# A nanobody against nicotinamide riboside kinase 1

Target, nicotinamide riboside kinase 1: MKTFIVGISGVTNGGKTTLAKNLQKHLPNCSVISQDDFFKPESEIETDKNGFLQYDVLEALNMEKMMSTISCWMESARRSVVSTDRESAEEIPILIIEGFLLFNYKPLDTIWNRSYFLTIPYEECKRRRSTRVYEPPDSPGYFDGHVWPMYLKHRQEMQDITWEVVYLDGTKSEEDLFLQVYEDLIQELAKQKCLQVTA

Starting nanobody, numbered sequentially along the chain: QVQLQESGGGLVQAGGSLRLSCAASGSISKFSLVGWYRQAPGKEREFVAGILSSGRTNYADSVKGRFTISRDNDTVYLQMNSLKPEDTAVYYCAAQRREGGEGFDILHYWGQGTQVTVSS

The two are predicted to dock like this:
Amino acid sequence: MKTFIVGISGVTNGGKTTLAKNLQKHLPNCSVISQDDFFKPESEIETDKNGFLQYDVLEALNMEKMMSTISCWMESARRSVVSTDRESAEEIPILIIEGFLLFNYKPLDTIWNRSYFLTIPYEECKRRRSTRVYEPPDSPGYFDGHVWPMYLKHRQEMQDITWEVVYLDGTKSEEDLFLQVYEDLIQELAKQKCLQVTA
Amino acid sequence: QVQLQESGGGLVQAGGSLRLSCAASGSISKFSLVGWYRQAPGKEREFVAGILSSGRTNYADSVKGRFTISRDNDTVYLQMNSLKPEDTAVYYCAAQRREGGEGFDILHYWGQGTQVTVSS
């Protein structure tokens, strides 16, 4: 295996971006692609009949551009490996893809070497949103009318996936989540080195 | 802190017109979507109309053809024509702003409401 691709998905406000950045700091030759960078312009975002902006759906994202970005990284990583010592596993290029709608997008189903999904109980997730910077009155509209239903829909769509997903408790501290995932990734990278050697 | 203030409510006879206004303490142009909701006594709050920063509009079926939402730089307006007694409600201005940074989010702001009463 010439690359190692990690998916970090899960509930919004679950700490996906922080986890990805902490892992990048401690893993050699590690890049991060954030799904948040691929949102369509606001002018292209639809509203539903209840006035909710439809951001938490694949239609709000330029997934073709995201796939192109991933493909360019994979091609560049393969060329880098070929131009150095052949089949070197010491610094396998690592890509972390983080986003809230990853495991329901079929074109990505075959690329994952390791997949993580951050969960937070409904009450904690709702509480985190109500304490955001501008602190609006609790509005049962957007979170209950769009955010949480779309998260549940993503979870339902994941019932058909055929690979292992490691579910993470997003209520843990940033340090505990990092350590858990870092240790798991190191073990998985070591398994890849062992398979290459024994084969 | 963003504050939304509604004005223009009142009492009007059926078939009449009212114009509601919504102003923000900051710039209204910072919002992705600004709109109106209403809540009649004993009923759930329902969407009435919205206007995107692009100028695109959306209306509830119950008000299409009678209500018009519009905006200038500072204010969003709801022109309500051919009013019916069933339009009687508290009308709330609401705004949605996309928050950047870690974890994409839509922040949802509400005004205090303005009463509209349509007499038969």

Nothing was measured in a laboratory: all structures and effects on binding are a model's predictions.

## CDR3 at the target's L53 and Y55

The first variant combined Q96→Y and G103→P in CDR3 and was a poorer predicted binder than the starting design, its parent sequence. Q96 had hydrogen-bonded to the backbone of the target's G51 and L53, while G103 only grazed N13, T17 and D36. The variant could not be placed reliably on the target. Tyrosine may not reproduce the amide's bonds, and proline may restrict a backbone that glycine left free.

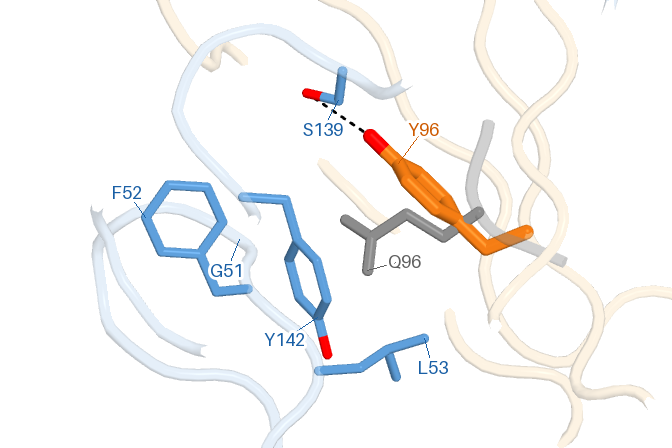
Q96→Y near the target's G51, F52 and L53, with the old side chain gray, the new one orange and target residues blue. In every panel, a dashed line is a polar contact in that particular model; the text goes by what most predictions agree on, which may be fewer bonds.

Q96→S with F104→E also gave a poorer predicted binder, with no dependable pose. Serine was probably too short to reach the backbone that Q96 had bonded. F104 had rested against the target's F39 and Y55, and glutamate would bring a charge to those rings, near the acidic D36 and D56.

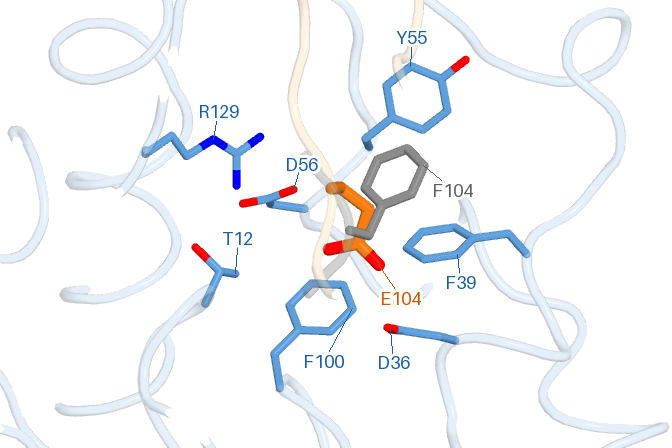
F104→E among the target's D36, F39, Y55 and D56.

## CDR2 beside the target's S43 and I45

Pairing R56→N in CDR2 with L107→I in CDR3 made the nanobody a poorer predicted binder. R56 had donated hydrogen bonds to the backbone of the target's S43 and I45, whereas L107 merely brushed R132. The variant's position was uncertain. Asparagine can donate such bonds too, but perhaps lacked the reach.

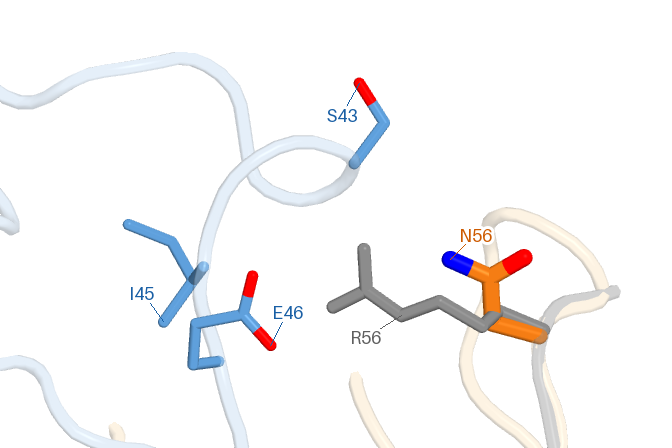
R56→N, laid onto the parent's pose, beside the target's S43, I45 and E46.

R56→F, together with R98→A and Y109→F in CDR3, yielded a poorer predicted binder that could not be docked convincingly. R98 had lightly touched the target's F39, E42 and Y55, and Y109 had no lasting contact. The clearest chemical loss was at position 56, since a phenyl ring offers backbone carbonyls no hydrogen bond.

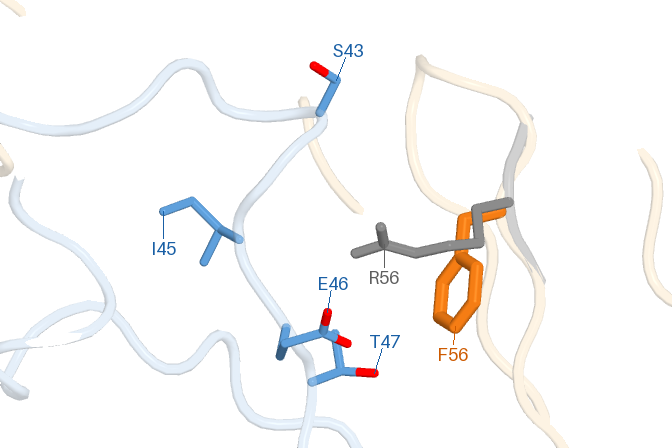
R56→F, laid onto the parent's pose, near the target's S43, I45 and T47.

The variant carrying S53→Y and R56→S in CDR2, plus L107→Y, was a poorer predicted binder as well, and its pose was unresolved. The nanobody's S53 and L107 had only skimmed the target's E42 and R132, respectively. Large rings may have crowded those edges, while serine probably fell short of the backbone that R56 had reached.

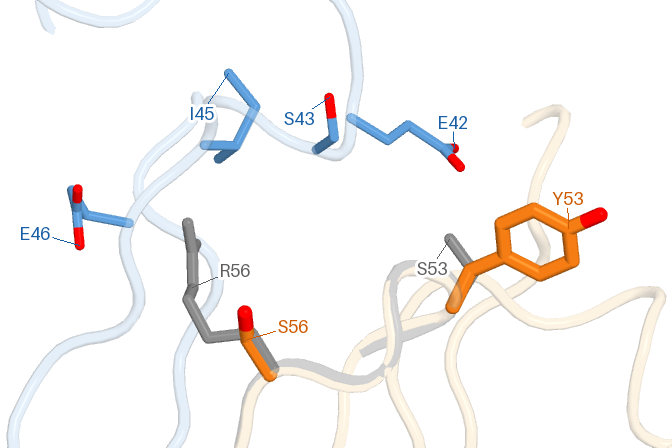
R56→S and S53→Y, laid onto the parent's pose, by the target's E42, S43 and I45.

With R56→M and L107→A, the result was again a poorer predicted binder without a reliable pose. Methionine keeps much of arginine's length but has no donor group, so length alone seemed insufficient at the target's S43 and I45. Trimming L107 may also have contributed.

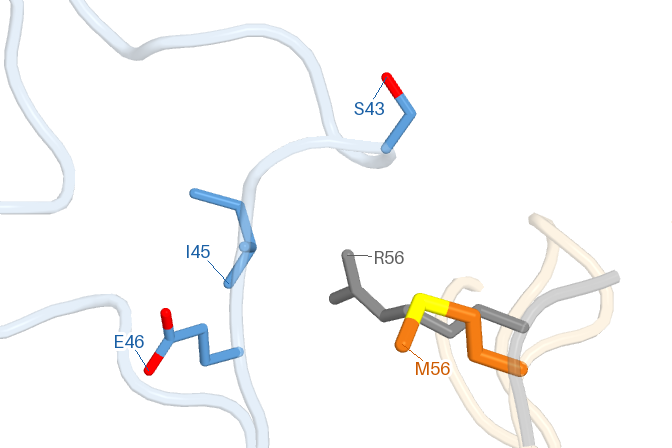
R56→M next to the target's S43, I45 and E46.

## The center of CDR3 and the target's aromatic patch

F104→P with I106→V produced a better predicted binder. Where F104 had met the target's F39 and Y55, proline kept both and also lay against T12, D56 and F100. Valine preserved the contacts of I106 with Y55 and Y142, and the nanobody's R98 now leaned on F39. The smaller nonpolar residues may have let the loop sit deeper, with proline also steadying its bend, though their contributions could not be separated. This variant became the parent sequence.

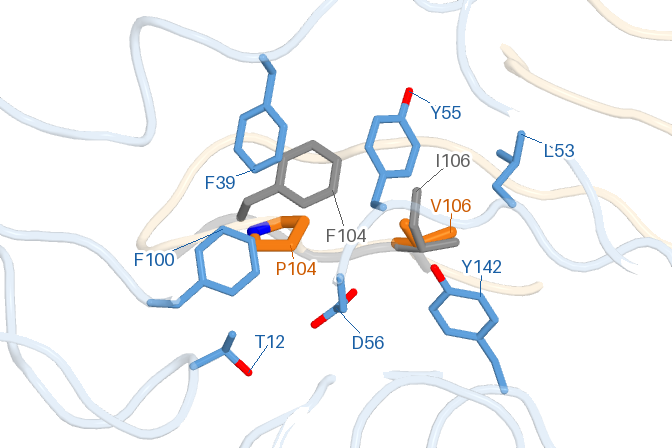
F104→P and I106→V among the target's T12, F39, Y55, F100 and Y142.

Introducing E102→Y and G103→L gave a far poorer predicted binder, which the model could not position. In the new parent, E102 formed a salt bridge with the target's K16 and hydrogen bonds to the backbone of G15, K16 and T17. Such a run of backbone amides beside a lysine suits a carboxylate, which tyrosine lacks. Leucine may also have disturbed the backbone hydrogen bond from G103 to the target's D36.

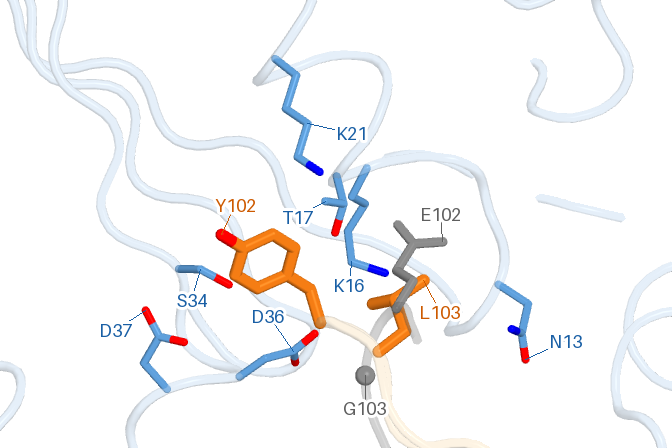
E102→Y and G103→L, laid onto the parent's pose, near the target's K16, T17 and D36.

## Where the CDRs meet the target's E42–L53 stretch

L33→H in CDR1, L52→H in CDR2 and H108→V in CDR3 together made a better predicted binder. H33 kept leucine's contact with the target's L53 and added T47 and G51. L52 had scarcely reached L53, but H52 hydrogen-bonded to the backbone of E42 and I45 and rested on S43. V108 retained the target's Y142 while giving up F52, and the nanobody's S32 gained contact with L53.

Histidine's ability both to lie against a surface and to hydrogen-bond plausibly suited this exposed backbone, but no change was tested alone. All three passed into the parent sequence.

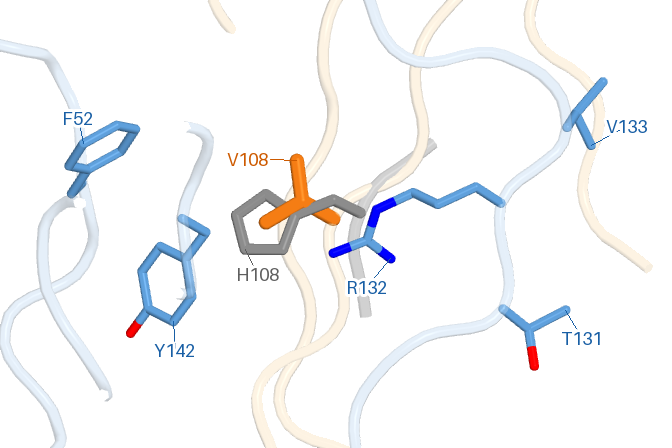
H108→V near the target's F52, V133 and Y142.

## CDR3 from the target's K16 to R129

E102→S combined with P104→V was a far poorer predicted binder, with no trustworthy pose. Serine could not keep the salt bridge to the target's K16 and was probably too short for the nearby backbone amides. Valine remained nonpolar but lacked the ring that had fitted among T12, F39, Y55, D56 and F100.

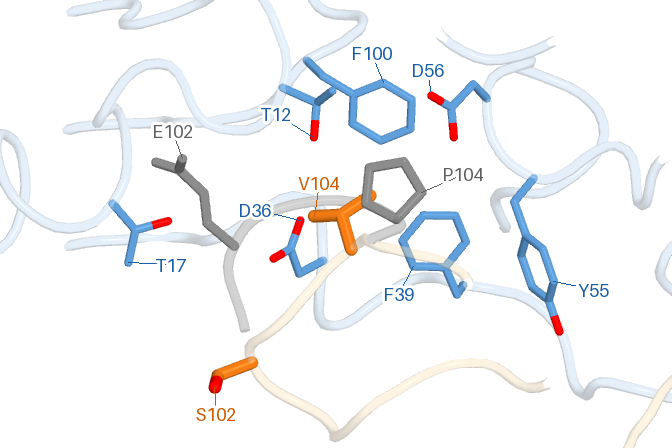
P104→V and E102→S with the target's T12, T17, F39 and Y55.

A variant with N58→Y in CDR2 and E102→Y likewise proved a far poorer predicted binder and could not be placed with confidence. N58, hydrogen-bonded to the target's T47 in the starting design, now only brushed T47 and D48. Losing the carboxylate at K16 therefore seemed the likelier cause.

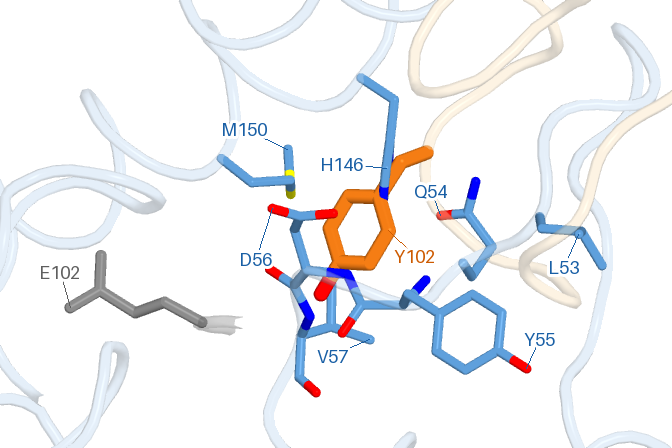
E102→Y, laid onto the parent's pose, with the target's Y55, D56 and H146.

R56→H and D105→E led to a far poorer predicted binder whose pose was uncertain. Histidine may have been too short for the arginine's bonds to the target's S43 and I45. D105 had formed a salt bridge with R129, and glutamate kept the charge but could have displaced it. The contacts did not show which change mattered more.

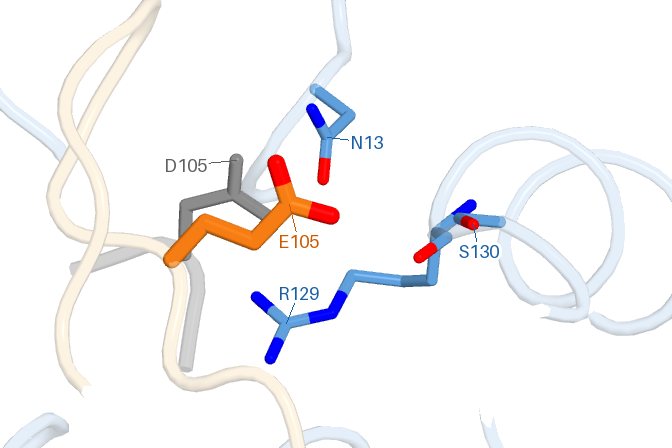
D105→E near the target's N13, R129 and S130.

Changing H52→S, E102→Y and D105→W at once gave a far poorer predicted binder, again without a settled pose. The acids that had paired with the target's K16 and R129 both became neutral rings, and serine probably could not replace the histidine's bonds to E42 and I45. Any of these losses might have sufficed.

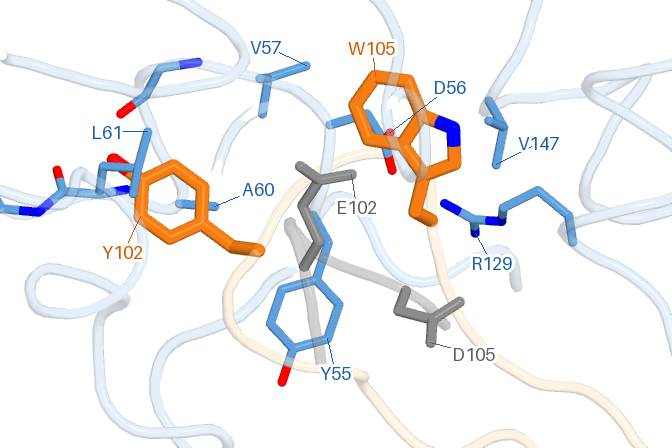
E102→Y and D105→W, laid onto the parent's pose, with the target's Y55, D56 and R129.

H52→P alongside P104→V was also a far poorer predicted binder and had no reliable placement. Proline at 52 could not donate hydrogen bonds to the backbone of the target's E42 and I45, and might have bent CDR2. Valine at 104 may have loosened the fit against F39 and Y55.

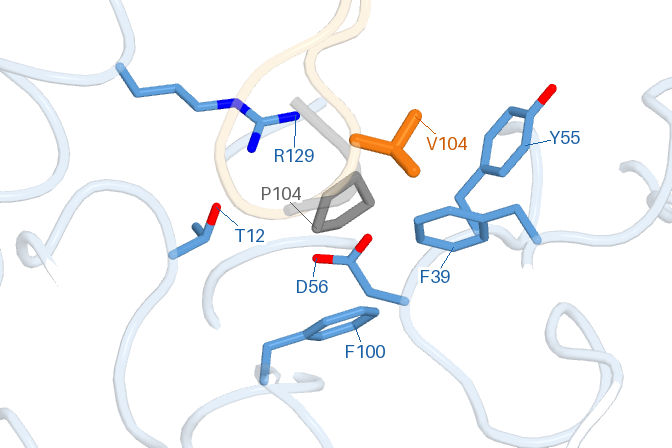
P104→V among the target's T12, F39, Y55 and F100.

## CDR1 and CDR3 around the target's Y55

S32→E in CDR1 with G100→S in CDR3 resulted in a better predicted binder. S32 had hydrogen-bonded to the target's E42 and touched L53. The longer glutamate lay along E42, L53 and Y55 and hydrogen-bonded to Y55. There were apparent costs: its charge sat close to the like charge of E42, and the nanobody's H52 lost its bond to I45.

Neither glycine nor serine at 100 held a steady contact, so the new link to Y55 was the visible explanation, although an effect of serine on loop shape remained possible. The parent sequence took up both changes.

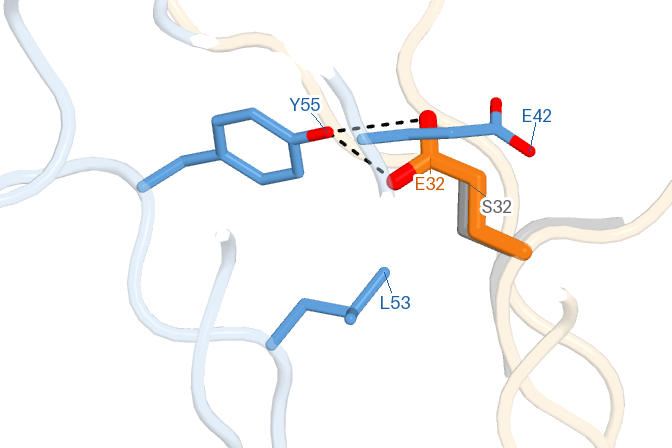
S32→E beside the target's E42, L53 and Y55.

R98→P, G103→N and P104→V together made a far poorer predicted binder that could not be docked reliably. R98 had lain against the target's F39 and Y55, G103 had bonded through its backbone to D36, and P104 had nestled by the aromatic rings. Adding one proline while removing another and a glycine probably reshaped CDR3.

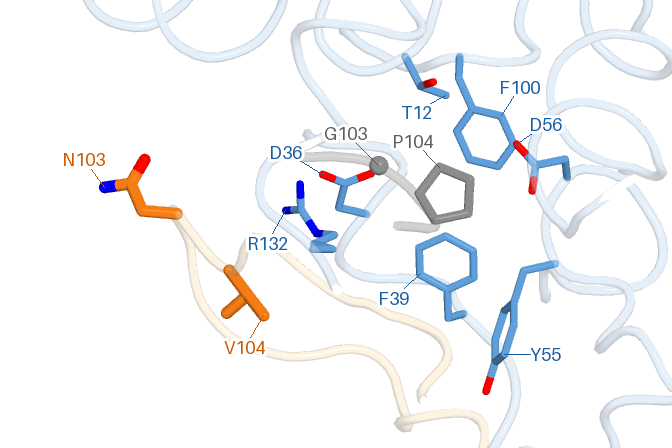
P104→V and G103→N, laid onto the parent's pose, near the target's D36, F39 and Y55.

With V106→G and Y109→F, the nanobody was a far poorer predicted binder and its pose was unresolved. Glycine removed the side chain that had touched the target's Y55 and Y142, probably leaving a gap. Phenylalanine kept the ring of Y109, which by now rested on V133, and so seemed the milder change.

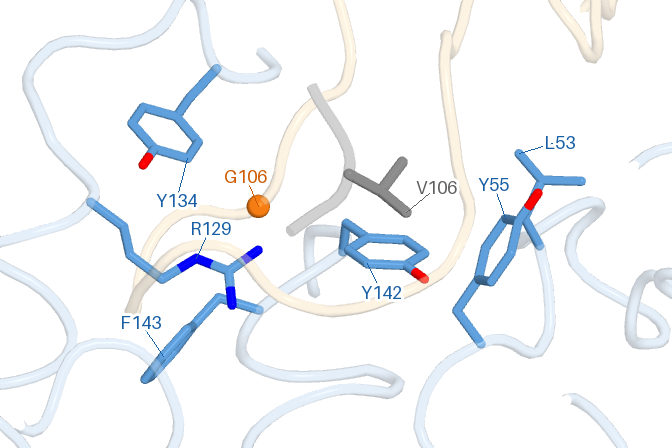
V106→G, laid onto the parent's pose, near the target's L53, Y55 and Y142.

The combination of R98→F, V106→A and V108→R was a far poorer predicted binder, with no convincing pose. A rigid ring replaced the flexible arginine on the target's F39 and Y55, and alanine offered Y55 and Y142 less surface than valine. At 108, a long charged chain replaced a compact contact with Y142, near the target's own R132. Each could have worsened the fit.

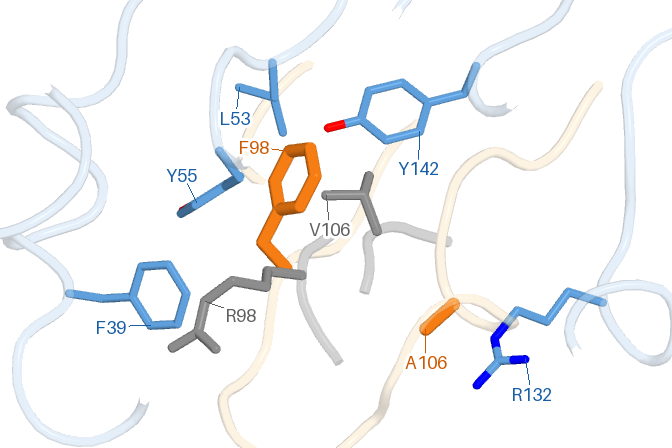
R98→F and V106→A, laid onto the parent's pose, with the target's F39, Y55 and Y142.

## What the target favors

The best design carried S32→E, L33→H, L52→H, G100→S, F104→P, I106→V and H108→V. It was a far better predicted binder than the starting nanobody, although its modelled interface was only moderately confident.

Its sequence: QVQLQESGGGLVQAGGSLRLSCAASGSISKFEHVGWYRQAPGKEREFVAGIHSSGRTNYADSVKGRFTISRDNDTVYLQMNSLKPEDTAVYYCAAQRRESGEGPDVLVYWGQGTQVTVSS

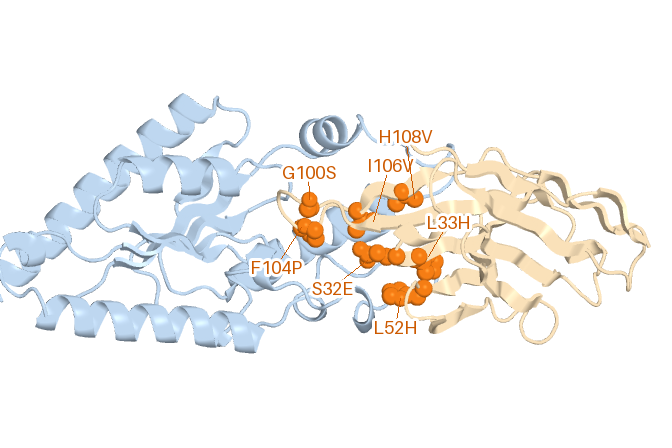
The whole final complex, with the target pale blue, the nanobody pale orange and side chains that differ from the start as orange spheres.

The predictions favored compact nonpolar side chains against the target's F39, Y55, F100 and Y142: proline at nanobody position 104 and valine at 106 and 108, with R98 alongside. They favored flanking acids, E102 for the target's K16 and its neighboring backbone, and D105 for R129 and R132. Glycine at 103 kept a backbone bond to D36.

Along the target's E42–L53 stretch, the preferred side chains were hydrogen-bond donors able to reach exposed backbone, namely H52, R56 and Q96, supported by the framework's Y37. H33 covered the target's L53, and E32 reached Y55 despite the nearby like charge.

The predictions argued against replacing Q96, R56, R98, G103 or either CDR3 acid, exchanging P104 for valine, or shrinking position 106 below valine. Because every variant combined changes, these preferences are inferences, best supported at 56 and 102, where different substitutions repeatedly accompanied poorer predicted binding.